# Exploring a nanobody's interface with a DUF3224 protein

The target is a DUF3224 domain-containing protein from Alteromonadales.

Target sequence: MTLEGMFSITDWQETTEKTFEQGSKLNTAKVSQHYSGELTGTSEVFYHMHYSAAGDATFSGFEYINGVIDNQACRLVISHTGTFQQGVASSHFTIIECDTIKALEGQTGYFTSAEGGKADYVIGE

Starting nanobody, numbered sequentially rather than by an antibody scheme: QLQLVESGGGLVQAGGSMRLSCAASRNIRKGESGWHRQAPGKQRELVAKIVHDITFYADSVKGRFTISRDNTKNTVYLQMNSLKVEDTAVYYCAASETTGTPEYWGQGTQVTVSS

Predicted structure:
Amino acid sequence: MTLEGMFSITDWQETTEKTFEQGSKLNTAKVSQHYSGELTGTSEVFYHMHYSAAGDATFSGFEYINGVIDNQACRLVISHTGTFQQGVASSHFTIIECDTIKALEGQTGYFTSAEGGKADYVIGE
Amino acid sequence: QLQLVESGGGLVQAGGSMRLSCAASRNIRKGESGWHRQAPGKQRELVAKIVHDITFYADSVKGRFTISRDNTKNTVYLQMNSLKVEDTAVYYCAASETTGTPEYWGQGTQVTVSS
């Protein structure tokens, strides 16, 4: 089963936790999102981020999605690992939990950012 | 230190438009920039912000207000259209030079919308 679509970032709250003398940082972010396509719904993502002095980043975190797939309500928990490089965010992720569609648990996916706070996602395969 | 100076406020009729400007004394392109407002007796609230070149708006102003940033002039703008009496407030610019929550605030500019 492969699910495709887009999400839009609807809010971004970010806090600097540690700054290093050469200019790198450790930050946390809480990000709100709206999904469209084969998965629809809303989500919140909790990221931990490392920014290099140049402003590129790596991040990891967990996302909770309150969504609908094929007219079936579902609640997903997703584990992300990703990078922000030269203005492009991407993540490889794993579905840790799905309350209604158990076949999705353990499935992987990815997203790649697009302009305007949007991203293309693929779940499965 | 980063200094922020707001301008463009004043009195406007309901339904009218107004543009606020916020000039920064140093480069802000890598930081968060935003506009907040505080009406009498109310808490300061976010109006609009730019984070990672993405714009965000409070629900109450969405579709009517536009935030933008001119990085060559280190200036943040708030274009306010279809103004309502409820938009009456002191508007504050906030910004940072690097990633993370803005650390610097302007002194504020009054916007008064009359019926």
């Amino acid at each position: 089963m492969t699910l495709e679509g887009m999400f839009s970032i609807t809010d971004w709250q970010e806090t600097t936790e540690k700054t290093f003398e050469q200019g790198s940082k450790l930050n946390t972010a809480k990000v709100s999102q709206h999904y469209s396509g084969e998965l629809t719904g809303t989500s919140e993502v909790f990221y931990h981020m490392h920014y290099s002095a140049a402003g590129d980043a790596t991040f990891s975190g967990f996302e909770y999605i309150n969504g609908v797939i094929d007219n079936q309500a579902c609640r997903l928990v997703i584990s992300h690992t990703g990078t922000f490089q030269q203005g492009v965010a991407s993540s490889h992720f794993t579905i840790i939990e799905c309350d209604t569609i158990k076949a999705l648990e353990g499935q992987t996916g990815y997203f790649t950012s697009a302009e305007g706070g949007k991203a293309d996602y693929v779940i499965g395969e | 230190q980063l200094q922020l100076v707001e301008s463009g406020g004043g009195l406007v009729q309901a339904g009218g438009s107004m543009r606020l400007s916020c000039a920064a004394s140093r480069n802000i392109r890598k930081g968060e920039s935003g506009w907040h407002r505080q009406a009498p007796g109310k808490q300061r609230e976010l109006v609009a912000k730019i984070v990672h070149d993405i714009t965000f708006y409070a629900d109450s102003v969405k579709g009517r207000f536009t935030i933008s940033r001119d990085n060559t002039k280190n200036t943040v703008y708030l274009q306010m259209n279809s103004l309502k009496v409820e938009d009456t407030a002191v508007y504050y610019c906030a910004a940072s030079e690097t990633t993370g929550t803005p650390e610097y605030w302007g002194q504020g500019t009054q916007v008064t919308v009359s019926s």

All structures and effects described here come from computation, and none has been measured experimentally.

## 1. F56L + T98S

In the binder, F56 of CDR2 lies against target strand residues I9, T10, D11 and W12, while T98 of CDR3 grazes target K25. What happens when both become smaller?

Result: The variant scores far below the starting design, which remains the baseline. It has no reliably modelled position on the target. Leucine may cover the strand less well than a flat aromatic ring, although the two swaps cannot be judged separately.

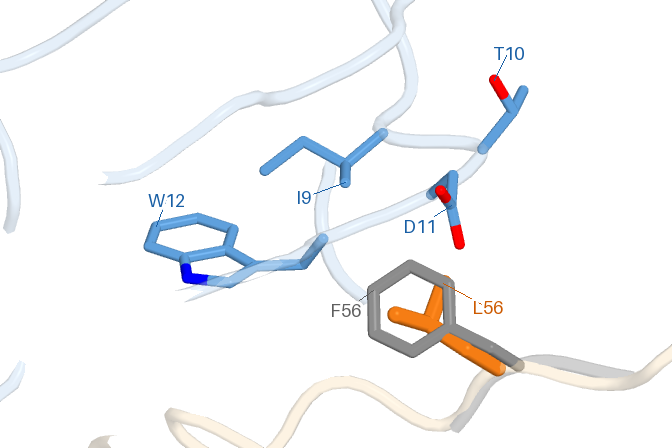
F56L is shown with the old side chain in gray, the new one in orange, and target I9, T10, D11 and W12 in blue. In every panel, a dashed line is a polar contact in that particular model; the text counts only contacts that most of the models share.

## 2. H52F + T98S

Binder H52, in CDR2, rests against target W12 and Y51 and hydrogen-bonds to target E14 and Y51. How does a nonpolar ring fare here, paired with the same T98S swap near target K25?

Result: Predicted affinity decreases sharply, and the baseline stays. No trustworthy complex emerges. Losing the histidine's hydrogen bonds is a tempting explanation, but this pair cannot establish it.

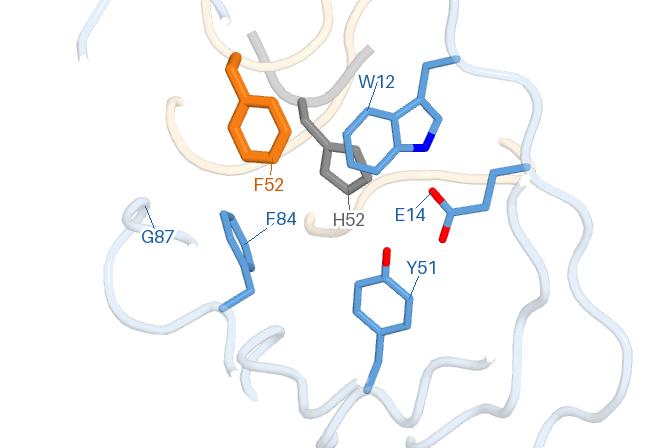
H52F is shown among target W12, E14, Y51, F84 and G87.

## 3. H52F + E103L

H52F again removes the binder's hydrogen-bonding ring beside target E14 and Y51. What if its partner is E103L, at a CDR3 position with no lasting target contact?

Result: This variant is a better predicted binder, and both swaps enter the baseline. F52 sits against target W12, without the histidine's hydrogen bonds. CDR3 gains others: binder T99 bonds to target E14 and makes a backbone hydrogen bond with target N27, while binder G100 pairs backbone to backbone with target T16.

The loop may be settling more favorably along the target strand, though neither swap alone can take the credit. The histidine's bonds appear dispensable, and the contacts do not explain why variant 2 fares so differently.

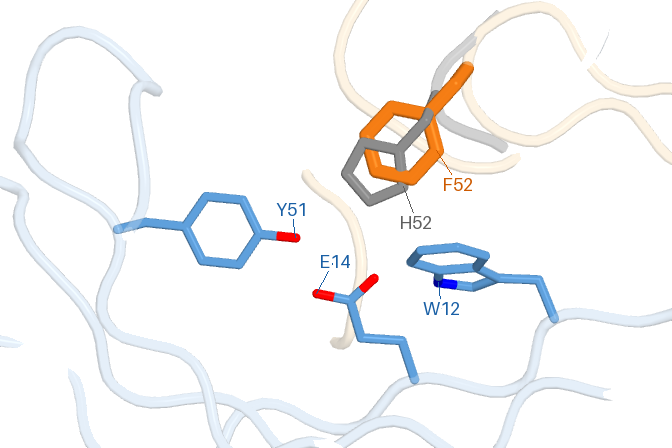
H52F is shown beside target W12, E14 and Y51.

## 4. T99V + T101S

Binder T99 hydrogen-bonds to target E14 and has backbone hydrogen bonds with target T16, K25 and N27. Binder T101 now only brushes target T16. What follows when the first trades its hydroxyl for a methyl and the second loses a methyl?

Result: Predicted affinity increases, and both swaps are carried forward. V99 nestles against target E14 in place of those hydrogen bonds, and S101 still brushes T16. Valine keeps threonine's branched shape and may suit the nonpolar stem of the glutamate, but the serine could also contribute.

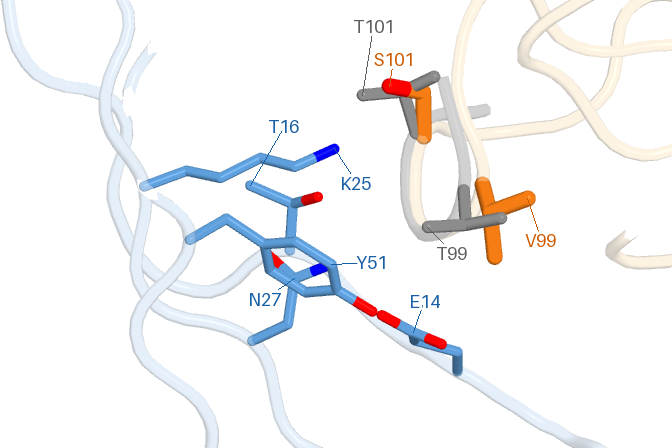
T99V + T101S is shown with target E14, T16, K25, N27 and Y51.

## 5. T98L + G100D

Binder T98 has only slight contact with target K25, whereas G100 shares a backbone hydrogen bond with target T16. How does the loop respond to leucine and aspartate?

Result: The pair is predicted to diminish binding greatly and is dropped. There is no dependable bound structure to inspect. Glycine permits tight approaches and unusual backbone angles, so a side chain at 100 may disturb the pairing with T16.

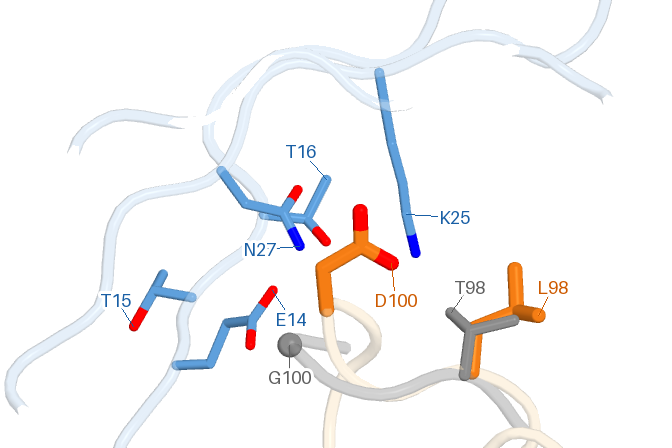
T98L + G100D is overlaid on the earlier design's pose, near target E14, T15, T16, K25 and N27.

## 6. V99T + G100Q

Binder V99 leans on target E14, next to the backbone link between binder G100 and target T16. What comes of restoring threonine at 99 and placing an uncharged glutamine at 100?

Result: The variant scores far below the baseline, with no convincing placement. Threonine at 99 is compatible with the earlier complexes, so suspicion falls mainly on the loss of glycine.

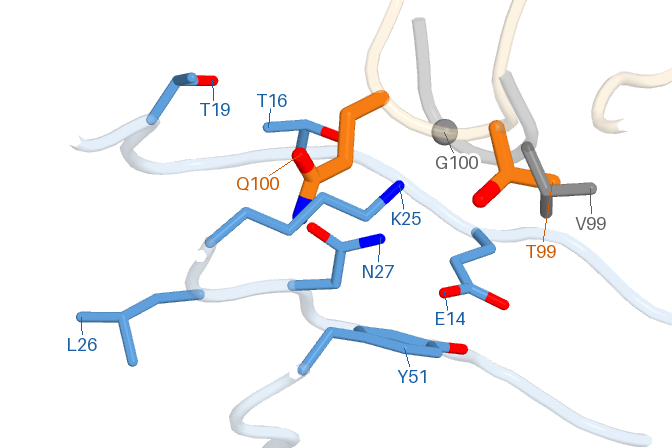
V99T + G100Q is overlaid on the earlier design's pose, near target E14, T16, K25 and N27.

## 7. T98S + S101G

Binder T98 and S101 make glancing contacts with target K25 and T16, respectively. Does trimming both side chains matter?

Result: The swaps are predicted to be harmless but bring no clear gain, so the baseline is kept. S98 and G101 make the same light contacts, suggesting that these side chains contribute little. T98S is therefore tolerated in this setting, despite its presence in variants 1 and 2.

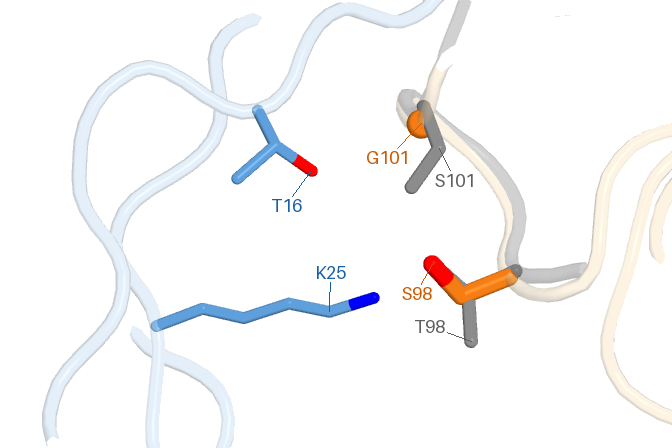
T98S + S101G is shown with target T16 and K25.

## 8. I54F + V99P

Binder I54, in CDR2, sits against G117 in a target loop, and binder V99 contacts target E14. What do an aromatic ring and a proline do in their places?

Result: This is a much poorer predicted binder than the baseline, and its position on the target is uncertain. Phenylalanine might crowd the target loop, or proline might bend CDR3 away from the strand.

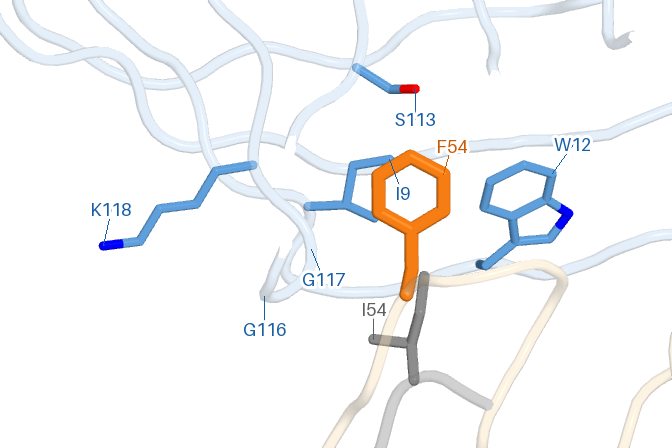
I54F is shown with target I9, W12, S113, G116, G117 and K118.

## 9. V99I + G100H

One swap slightly enlarges the binder side chain touching target E14. The other adds a ring where the binder's backbone meets target T16. How does the extra bulk play out?

Result: Predicted affinity decreases steeply from the baseline, and no reliable complex forms in the model. Isoleucine is a conservative replacement for valine, making G100H the likelier cause.

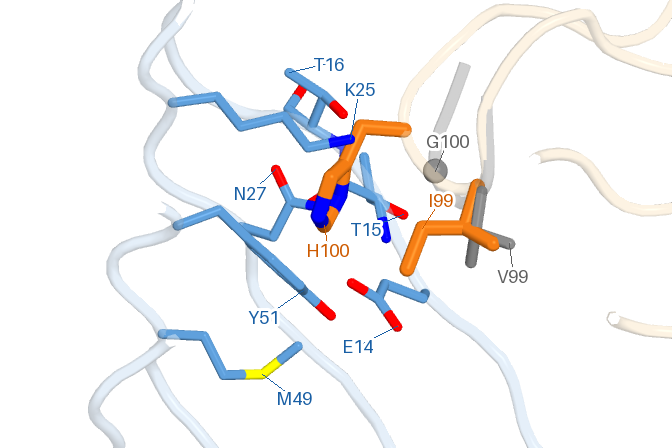
V99I + G100H is overlaid on the earlier design's pose, near target E14, T16, N27 and Y51.

## 10. F56I + G100R

Binder F56 spans target I9 through W12, and G100 pairs with target T16. Where do a branched aliphatic residue and a long, positive one leave the design?

Result: It scores far below the baseline and lacks a credible binding arrangement. The swaps may weaken the CDR2 packing and the CDR3 backbone pairing at once.

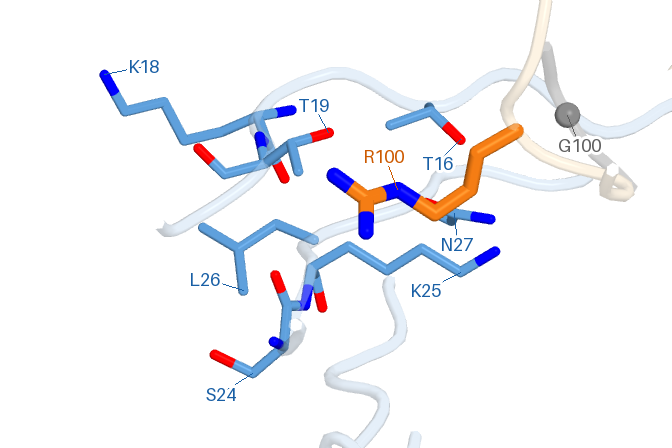
G100R is overlaid on the earlier design's pose, near target T16, K18, K25 and N27.

## 11. F56Q + G100L

Suppose the binder's ring over target I9 through W12 becomes a polar glutamine, and its glycine beside target T16 becomes a hydrophobic leucine. Does this chemistry suit the strand?

Result: The combination is predicted to be very harmful, leaving the complex unresolved and the baseline unchanged. Charged, polar and nonpolar residues at 100 have now all accompanied large losses, which suggests a constraint of space or backbone shape.

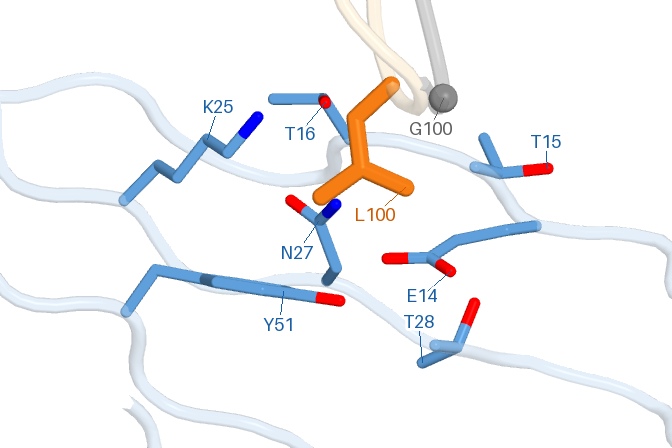
G100L is overlaid on the earlier design's pose, near target E14, T15, T16, K25 and N27.

## 12. R29K + T98Y

Binder R29, in CDR1, has no persistent target contact, and T98 just reaches target K25. What is the effect of a different positive residue at 29 and a large aromatic one at 98?

Result: The variant scores about level with the baseline and is not adopted. K29 makes no steady contact either, and Y98 only skims K25. Both positions probably lie outside the core of the interface.

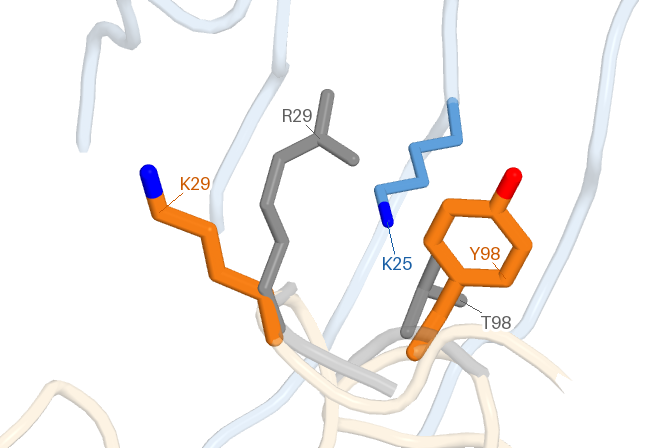
R29K + T98Y is shown with target K25.

## 13. F56H + V99N

Binder F56 covers target I9 through W12, while V99 lies against target E14. How do more polar residues of roughly similar size compare?

Result: They are predicted to diminish binding severely relative to the baseline, and the variant cannot be placed with confidence. Size alone seems insufficient at one or both sites, perhaps because polar groups are costly to bury without suitable partners.

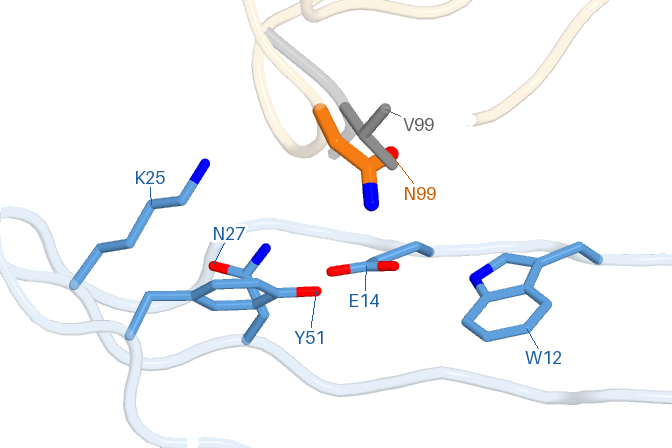
V99N is overlaid on the earlier design's pose, near target W12, E14, K25, N27 and Y51.

## 14. V99D + G100H

Aspartate replaces the binder valine touching target E14, and histidine replaces the glycine bonded to target T16. Which way does the prediction move?

Result: Predicted affinity decreases far below the baseline's, with no well-defined complex. Aspartate could repel E14, but G100H also accompanies a large loss in variant 9, so repulsion need not be the cause.

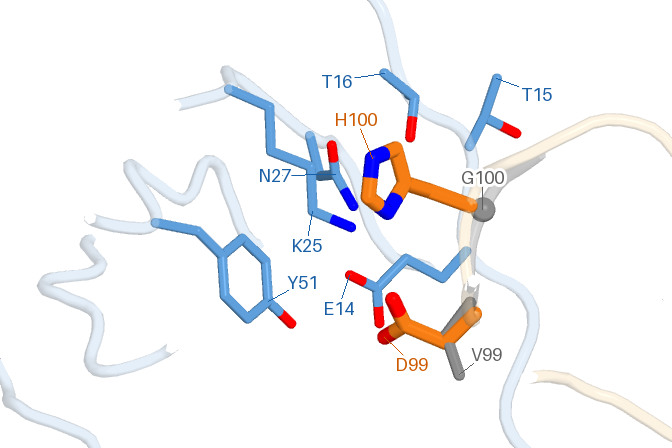
V99D + G100H is overlaid on the earlier design's pose, near target E14, T16, K25 and N27.

## 15. K49I + V99S

Binder K49, in CDR2, forms a salt bridge with target D11 and a hydrogen bond to the backbone of target W12. What if it turns hydrophobic while V99, against target E14, becomes serine?

Result: The variant is a far poorer predicted binder and is set aside, with no dependable structure. Isoleucine can make neither of the lysine's polar interactions, and serine offers less packing surface than valine. Either loss could be responsible.

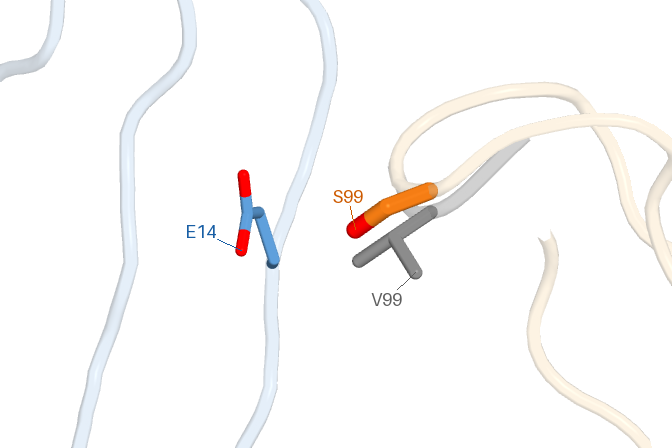
V99S is overlaid on the earlier design's pose, beside target E14.

## 16. F52G + S101R

In the baseline, binder F52 rests on target W12 and E14, and S101 lightly meets target T16. What happens when the ring is removed and the serine becomes arginine?

Result: The pair scores far below the baseline and has no convincing bound arrangement. Uncovering W12 is a plausible cause, though the bulky arginine might also disturb CDR3.

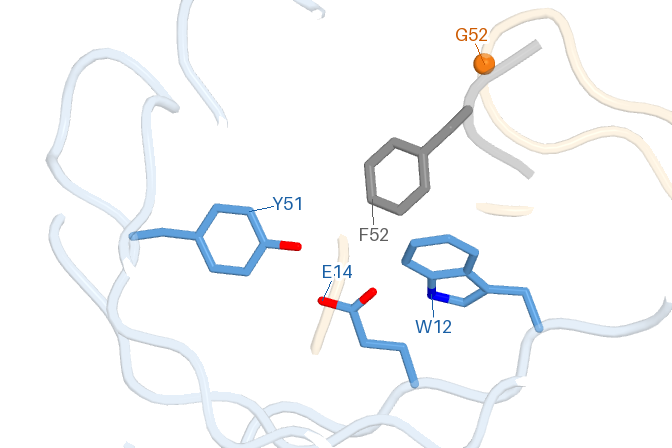
F52G is overlaid on the earlier design's pose, near target W12, E14 and Y51.

## The best design and what the target favors

The best design is variant 4, which carries H52F + T99V + T101S + E103L. It scores far above the starting nanobody, and its interface is predicted with moderate confidence.

Final sequence: QLQLVESGGGLVQAGGSMRLSCAASRNIRKGESGWHRQAPGKQRELVAKIVFDITFYADSVKGRFTISRDNTKNTVYLQMNSLKVEDTAVYYCAASETVGSPLYWGQGTQVTVSS

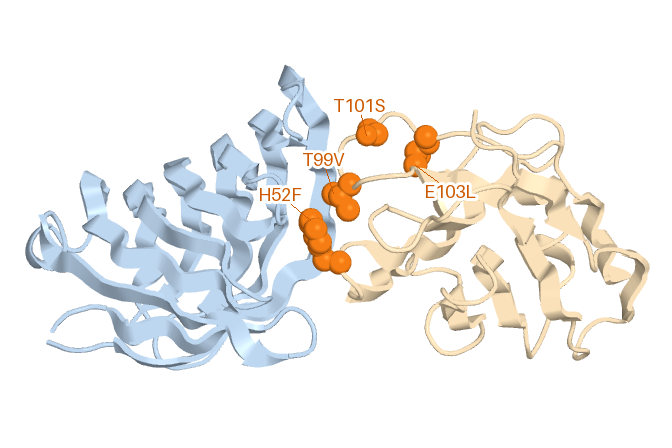
The final complex shows the target in pale blue and the binder in pale orange, with side chains that differ from the start as orange spheres.

The predictions favor a binder that engages the target strand from I9 to T16 with two loops. In CDR2, they favor a positive K49 facing target D11, V51 and an aromatic F52 against target W12, and F56 across target I9 through W12. An aliphatic I54 meets the nearby target loop at G117. In CDR3, they favor a compact, nonpolar V99 against target E14 and a glycine at 100 pairing with the backbone of target T16.

Binder positions 29, 98 and 101 tolerate some variation. The swaps to avoid are those that add a side chain at 100, replace F56, strip the ring from 52 or remove the charge at 49, since every such variant scores far lower, as does I54F + V99P. Because all swaps come in pairs, these preferences are inferences, best supported at G100 and F56, where several different replacements point the same way.